# Designing a minibinder against a YcxB family protein

How can a small protein cover a surface that mixes exposed strand backbone, aromatic and aliphatic side chains, and charges of both signs? Backbone groups need hydrogen-bond partners, nonpolar groups need shelter from water, and charges need compatible neighbours. That is the problem posed by this site on a YcxB family protein from Luteolibacter, which a 78-residue minibinder meets with a short strand, loops and helices.

Target sequence: MLKAARSGGCPHWCFDPQGVQLLSGPNEFFYEWSTLDRVVSDDDLVVMISNRYALECIPTRFFKGTEDVARLLEFARDAGLPVLDYRKPRSAAP

Starting binder: SKRRRPIEVEFDEEEQKRELLTSAKRKIKQLKNRKPFKSAVKQLEKSIEIAEKLDAGDPKAIKKARKIIFIFISLLIN

The predicted pose of the binder on its target:
Amino acid sequence: MLKAARSGGCPHWCFDPQGVQLLSGPNEFFYEWSTLDRVVSDDDLVVMISNRYALECIPTRFFKGTEDVARLLEFARDAGLPVLDYRKPRSAAP
Amino acid sequence: SKRRRPIEVEFDEEEQKRELLTSAKRKIKQLKNRKPFKSAVKQLEKSIEIAEKLDAGDPKAIKKARKIIFIFISLLIN
Repeated sequence: MLKAARSGGCPHWCFDPQGVQLLSGPNEFFYEWSTLDRVVSDDDLVVMISNRYALECIPTRFFKGTEDVARLLEFARDAGLPVLDYRKPRSAAP
Repeated sequence: SKRRRPIEVEFDEEEQKRELLTSAKRKIKQLKNRKPFKSAVKQLEKSIEIAEKLDAGDPKAIKKARKIIFIFISLLIN
């Protein structure tokens, strides 16, 4: 029941208005939004595309909630990136 | 400013591999049901089988999953 350590060796993504950062132990990779071609999201994945391939694919389940996915897409949009949002709204359709 | 607080997403490499391959499989199923892309679907299914046999720590496993997802997205956009 001991949670995995969250010290400097725990891999994670960090998103902010400047770009996308991957932190994995001593390794660190950073991509400015302006270097990407587009962001595509559906209910399963957030995908960052550059040079005709998927640079990063993040399962939406890894985010704490759908609000964080929306904020990520807003960061990309504010930076001028095309954003293709195929996420379906949850509705109480009988 | 305060409204620009970073979003942090923790992950485990084994969990990432499993989630990406699971998502790729679901997307391939959608292609089989909607369009006659039998040859492309077969190649994607073979790529999934290869990726599933790789160790989670093998960088090729994630790379294959990303390639499959990119191909699916390219088909959706078109």

All structures here are computed, and the effect of each mutation is inferred from those predictions rather than measured. Each variant is built on the best design so far. Residues belong to the binder unless identified as the target's.

## 1. F70Y/I77Y

Q: Is F70Y/I77Y likely to hurt the interaction with the target?

A: No, it is predicted to help, and both mutations are carried forward. In the third helix, F70 lies against target R52, Y53 and A54, whereas Y70 meets target E56 and C57 and hydrogen-bonds to that glutamate. Position 77 trades target L84 for target V40, D42, V47 and Y86, hydrogen-bonding to the aspartate. Tyrosine plausibly suits surfaces that mix nonpolar and acidic groups, though neither mutation can be credited alone.

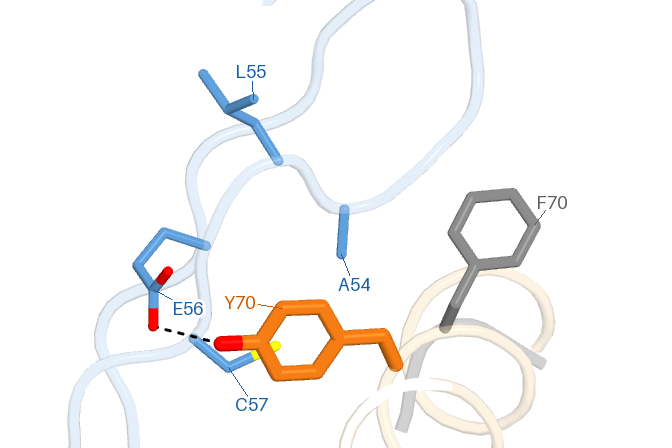
F70Y, with the old binder laid onto the new pose, the old side chain gray, the new one orange, and target A54, L55, E56 and C57 blue. Here and below, any dashes link polar atoms that lie close in one sampled model; only those that persist from model to model count as bonds in the text.

## 2. R4F/I73G

Q: If we introduce R4F/I73G, should we expect the binder to improve?

A: No, expect a decline, so the pair is dropped. Loop position 4 moves from target P17 to target F75. In the third helix, I73 rests on target L45, V47 and C57, and glycine gives up that packing. Glycine also tends to destabilize helices, making I73G the likelier cause.

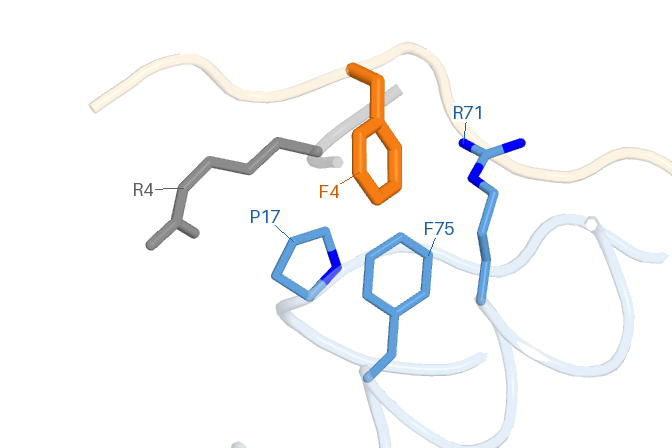
R4F beside target P17, R71 and F75.

## 3. Q16L

Q: Is the Q16L variant an improvement over the best design so far?

A: Yes, it is a predicted improvement, and it is kept. Q16, in the first helix, touches target F62 and hydrogen-bonds to the backbone of target C57. Leucine gives up that bond but nestles against target W13, P59 and F62. Covering this nonpolar patch appears to be worth more than the polar contact.

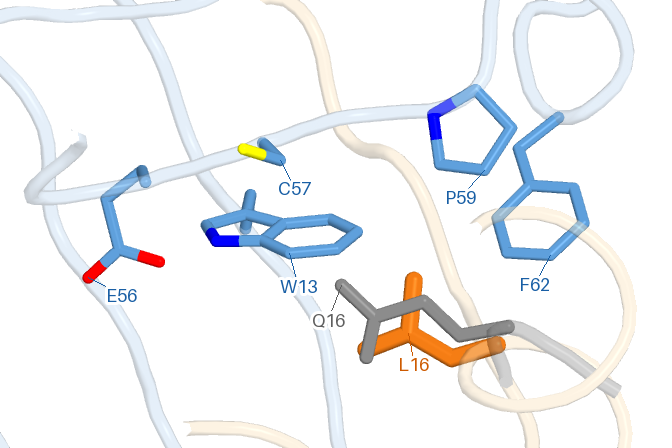
Q16L among target W13, E56, C57, P59 and F62.

## 4. I7V/E13I/R66Y

Q: How does the I7V/E13I/R66Y variant bind compared with the best design so far?

A: It is predicted to bind far more weakly and is set aside. In the strand, V7 keeps its backbone bond to target F15 but no longer reaches target L72 and F75. Position 13, in the first helix, loses only a glancing contact with target S24. In the third helix, R66 hydrogen-bonds to the backbone of target A54 and lies along target E56 and C57, while Y66 finds no lasting partner. This variant cannot separate the effects.

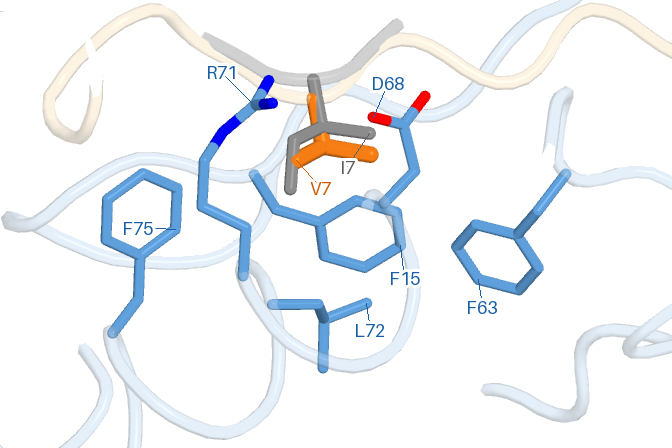
I7V with target F15, F63, D68, R71, L72 and F75.

## 5. F11A

Q: Could you tell me whether F11A is likely to hurt the interaction?

A: Yes, it is predicted to hurt it greatly, so F11 stays. From the loop after the strand, its ring fits against target P11, H12, W13, L22 and F62. Alanine preserves the backbone bond to target P11 but packs only against target F62. A methyl group is probably too small to fill this largely nonpolar cluster.

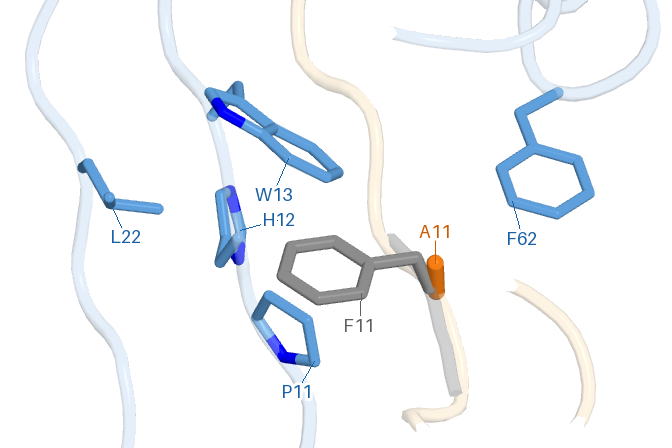
F11A with target P11, H12, W13, L22 and F62.

## 6. F11A/E19I/G57Y

Q: Should we expect a better binder from F11A/E19I/G57Y?

A: No, expect a steep decline, and none of these is kept. A11 reaches target P11, W13 and F62 but misses target H12 and L22. In the first helix, I19 retains the glutamate's packing but cannot form its salt bridge to target R61. Loop residue Y57 makes no steady contact. F11A is damaging enough alone that the cost of the others is unclear.

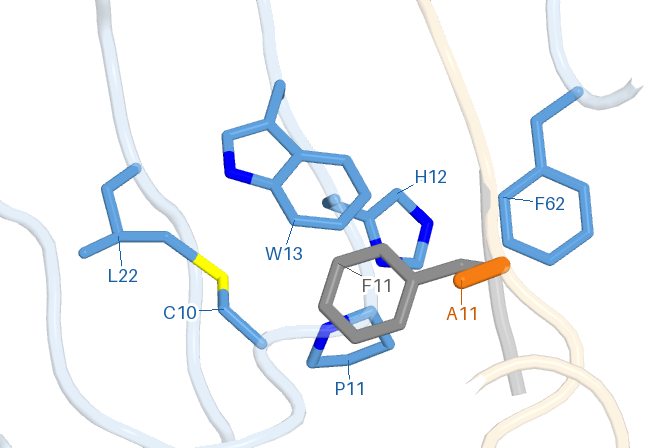
F11A near target C10, P11, H12, W13, L22 and F62.

## 7. V9I

Q: Does the V9I variant improve on the best design so far?

A: No, it is a predicted step backward, and V9 stays. Isoleucine keeps the strand's backbone bond to target W13 and its packing with target W13, F62 and F63, and adds target F15. These local contacts do not explain the decline. Elsewhere, K27 loses its salt bridge to target D44 and R66 lets go of target A54, so the extra bulk may shift the binder.

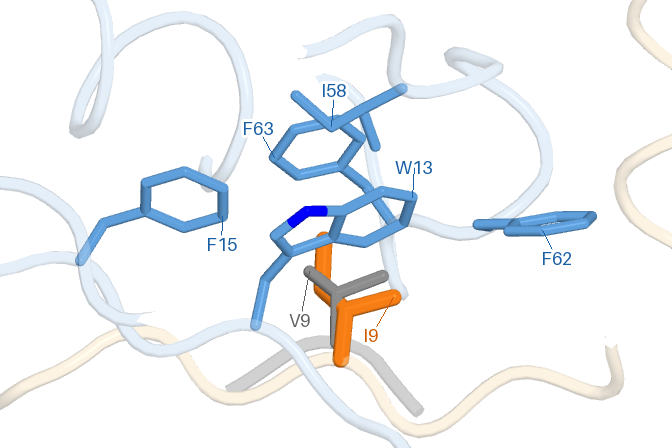
V9I among target W13, F15, I58, F62 and F63.

## 8. E15R/N78Y

Q: How does binding by the E15R/N78Y variant compare with the best design so far?

A: It is predicted to be much weaker, and the pair is discarded. In the first helix, R15 still touches target F62 but brings a positive charge close to target R61. At the chain's end, Y78 only brushes target R38, V40, L84 and Y86. Charge repulsion is a reasonable explanation, although E15R is not tested alone.

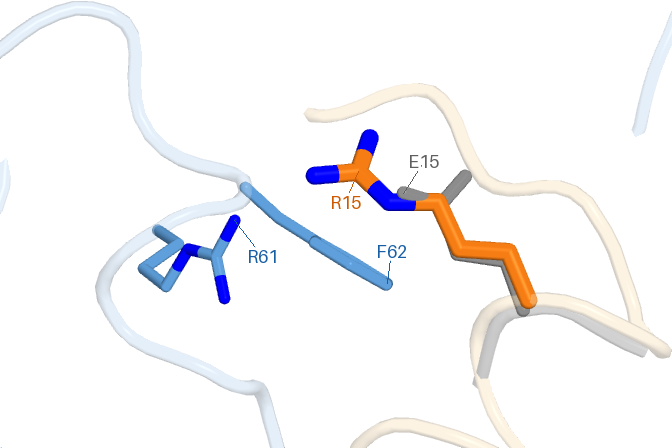
E15R next to target R61 and F62.

## 9. R66Y

Q: Is R66Y likely to harm the interaction?

A: Yes, a large loss is predicted, so R66 stays. Tyrosine loses the bond to the backbone of target A54 and the packing along target A54, E56 and C57. Nearby I69 also parts from target L45 and C57. The long, flexible arginine seems to help seat the third helix in a way that tyrosine does not reproduce here.

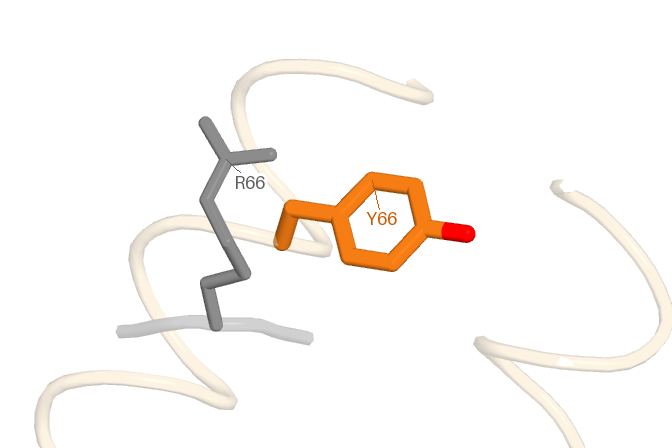
R66Y, with the old binder laid onto the new pose and no target residue close enough to draw.

## 10. R4P

Q: If we introduce R4P, should the binder improve?

A: No, expect no meaningful change, and it is not adopted. R4 only grazes target P17, R71, F75 and D78, while proline settles against target P17 and F75. The added packing brings no evident benefit, suggesting that this loop position is peripheral.

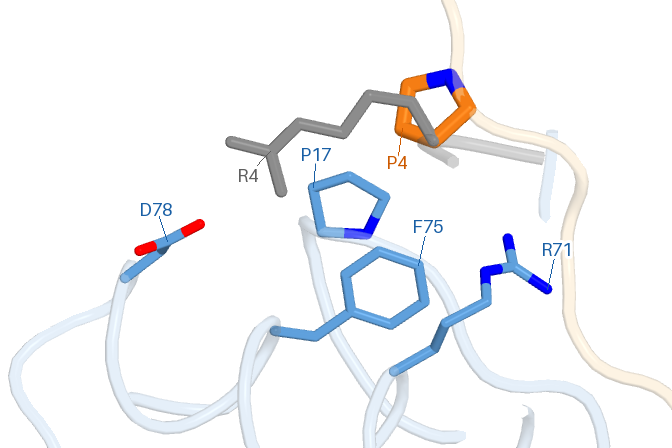
R4P with target P17, R71, F75 and D78.

## 11. P6S

Q: Is the P6S variant an improvement over the best design so far?

A: No, it is predicted to be on par, so P6 remains. Just before the strand, proline leans on target D16, whereas serine only skims target F15 and D16. Neither the rigid ring nor its contact seems to matter much.

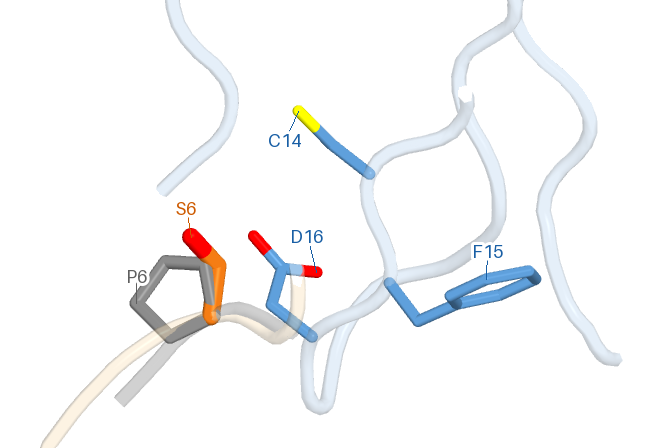
P6S beside target C14, F15 and D16.

## 12. R5G/E8N/E13I

Q: How does the R5G/E8N/E13I variant bind relative to the best design so far?

A: It is predicted to bind more tightly, and all three mutations are carried forward. Loop residue G5 keeps the backbone hydrogen bond to target R71, strand residue N8 lightly touches target H12, W13 and C14, and I13 has no steady partner. The contacts do not explain the gain. Removing a positive charge near target R71 might help, but no mutation is isolated.

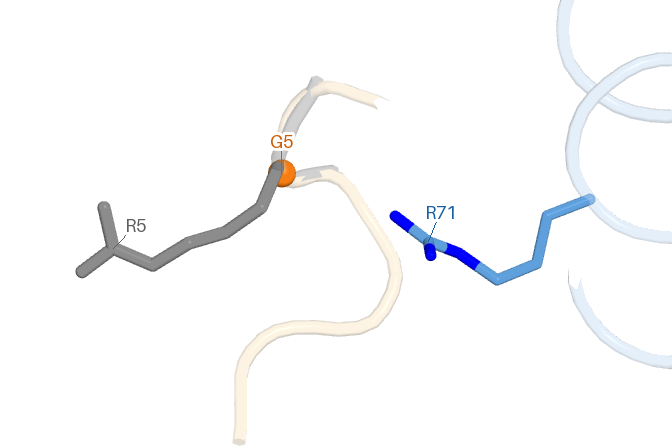
R5G beside target R71.

## 13. I7V/G57Y/R66Y

Q: Could you say whether I7V/G57Y/R66Y is likely to hurt the interaction?

A: No, the predicted interaction stays about the same, and the variant is not adopted. V7 again falls short of target L72 and F75, and Y57 has no steady contact. This time Y66 lies along target A54, L55, E56 and C57 and hydrogen-bonds to the glutamate. Those contacts may replace arginine's, though why tyrosine finds them here is unclear.

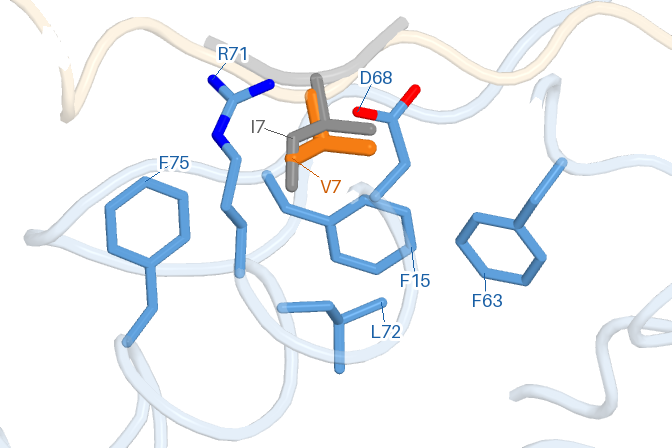
I7V among target F15, F63, D68, R71, L72 and F75.

## 14. R66Y

Q: If we introduce R66Y alone, now that R5G/E8N/E13I is in place, should we expect improvement?

A: No, expect a sharp decline, so R66 is retained. Y66 loses arginine's hold on target A54, E56 and C57, and I69 again leaves target L45 and C57. A new salt bridge from K2 to target E74 does not make up for this. Tyrosine's fit in the previous variant appears to depend on context.

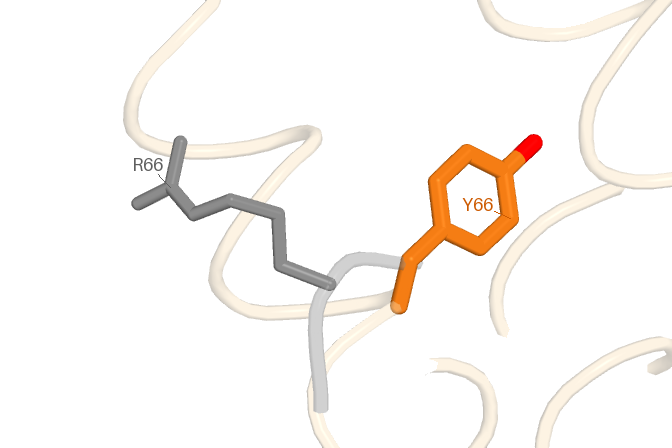
R66Y, with the old binder overlaid on the new pose and no target residue near enough to show.

## 15. K2F/I7V

Q: Is the K2F/I7V variant better than the best design so far?

A: No, it is computed to be on par, and neither mutation is kept. Loop position 2 has no steady contact as lysine or phenylalanine. V7 loses target L72 and F75 but keeps its backbone bond and its packing with target F15, F63, D68 and R71. Valine thus seems adequate, which points to R66Y as the main liability in variant 4.

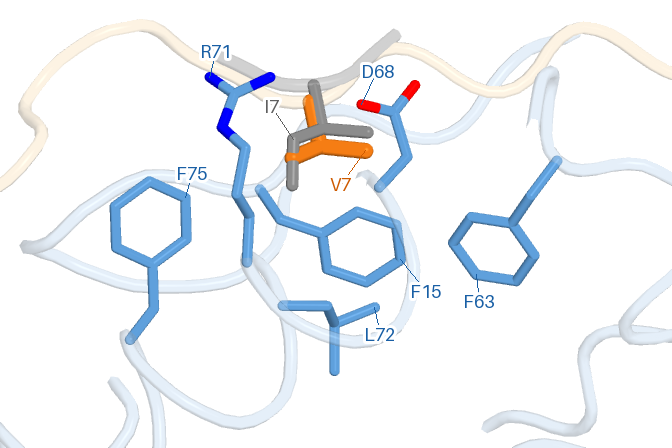
I7V near target F15, F63, D68, R71, L72 and F75.

## 16. G57Y

Q: How does the G57Y variant bind compared with the best design so far?

A: It is predicted to bind about equally well, and G57 stays. Glycine in this loop makes no lasting contact, and tyrosine merely brushes target L2. The ring probably buries too little surface to matter.

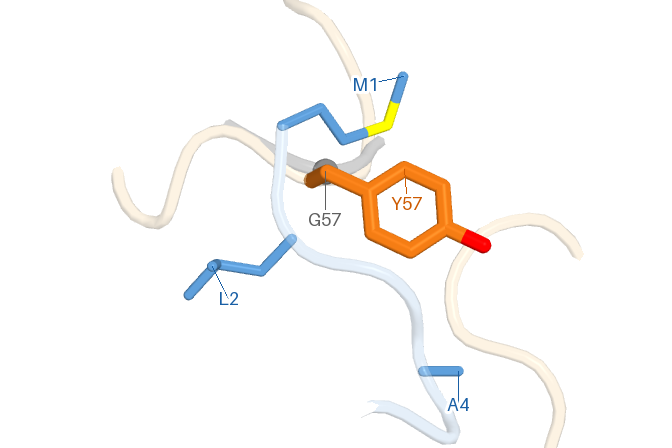
G57Y near target M1, L2 and A4.

## 17. K2F/I62K/R66Y

Q: Is K2F/I62K/R66Y likely to weaken the interaction?

A: Yes, it is predicted to weaken it severely, and the variant is dropped. F2 only grazes target D78, and position 62, in the third helix, has no steady contact before or after. Y66 again loses target A54, E56 and C57. Given its effect alone, R66Y could account for the decline.

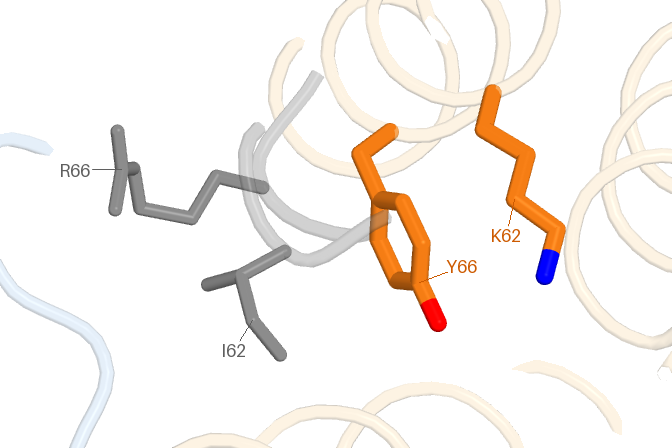
R66Y and I62K, with the old binder laid onto the new pose and no target residue close enough to draw.

## What this target wants from a binder

The best design overall is variant 12, which carries R5G/E8N/E13I/Q16L/F70Y/I77Y. It is predicted to be far better than the start, and its interface is modelled with confidence.

Final binder: SKRRGPINVEFDIEELKRELLTSAKRKIKQLKNRKPFKSAVKQLEKSIEIAEKLDAGDPKAIKKARKIIYIFISLLYN

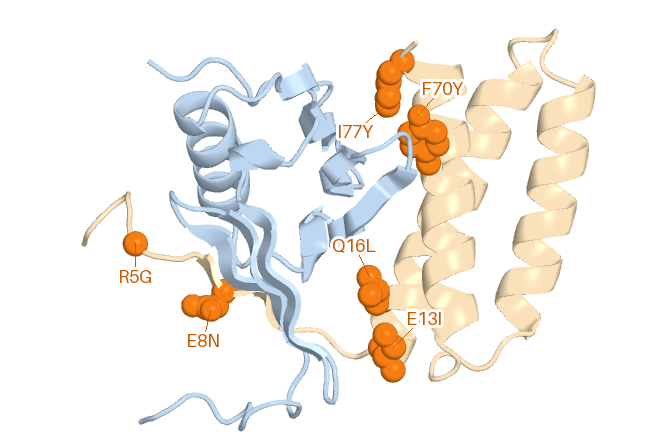
The whole final complex, with the target pale blue, the binder pale orange and the side chains that differ from the start as orange spheres.

The predictions favor a binder whose backbone at positions 7, 9 and 11 pairs with target F15, W13 and P11, supported by nonpolar side chains of suitable size. Position 7 appears to accept isoleucine or valine, position 9 prefers valine to isoleucine, and position 11 strongly prefers phenylalanine to alanine. Leucine at 16 extends this packing over target W13, P59 and F62.

Around that core, the favored design matches charges: E15 and E19 face target R61, R26 faces target D44, and K27 faces target D42 and D44. On the third helix, the predictions favor arginine at 66 against the backbone of target A54, aliphatic packing at 69 and 73, and tyrosines at 70 and 77, tested only as a pair. In the final model, Y77 retains its hydrogen bond to target D42, while Y70 rests on target I49, R52 and Y53.

The predictions argue against shrinking F11, enlarging V9 or placing tyrosine at 66, which is tolerated in only one combination. Less directly, they disfavor glycine at 73 and a positive charge at 15. Changes at loop positions 2, 4, 6 and 57 appear to offer little.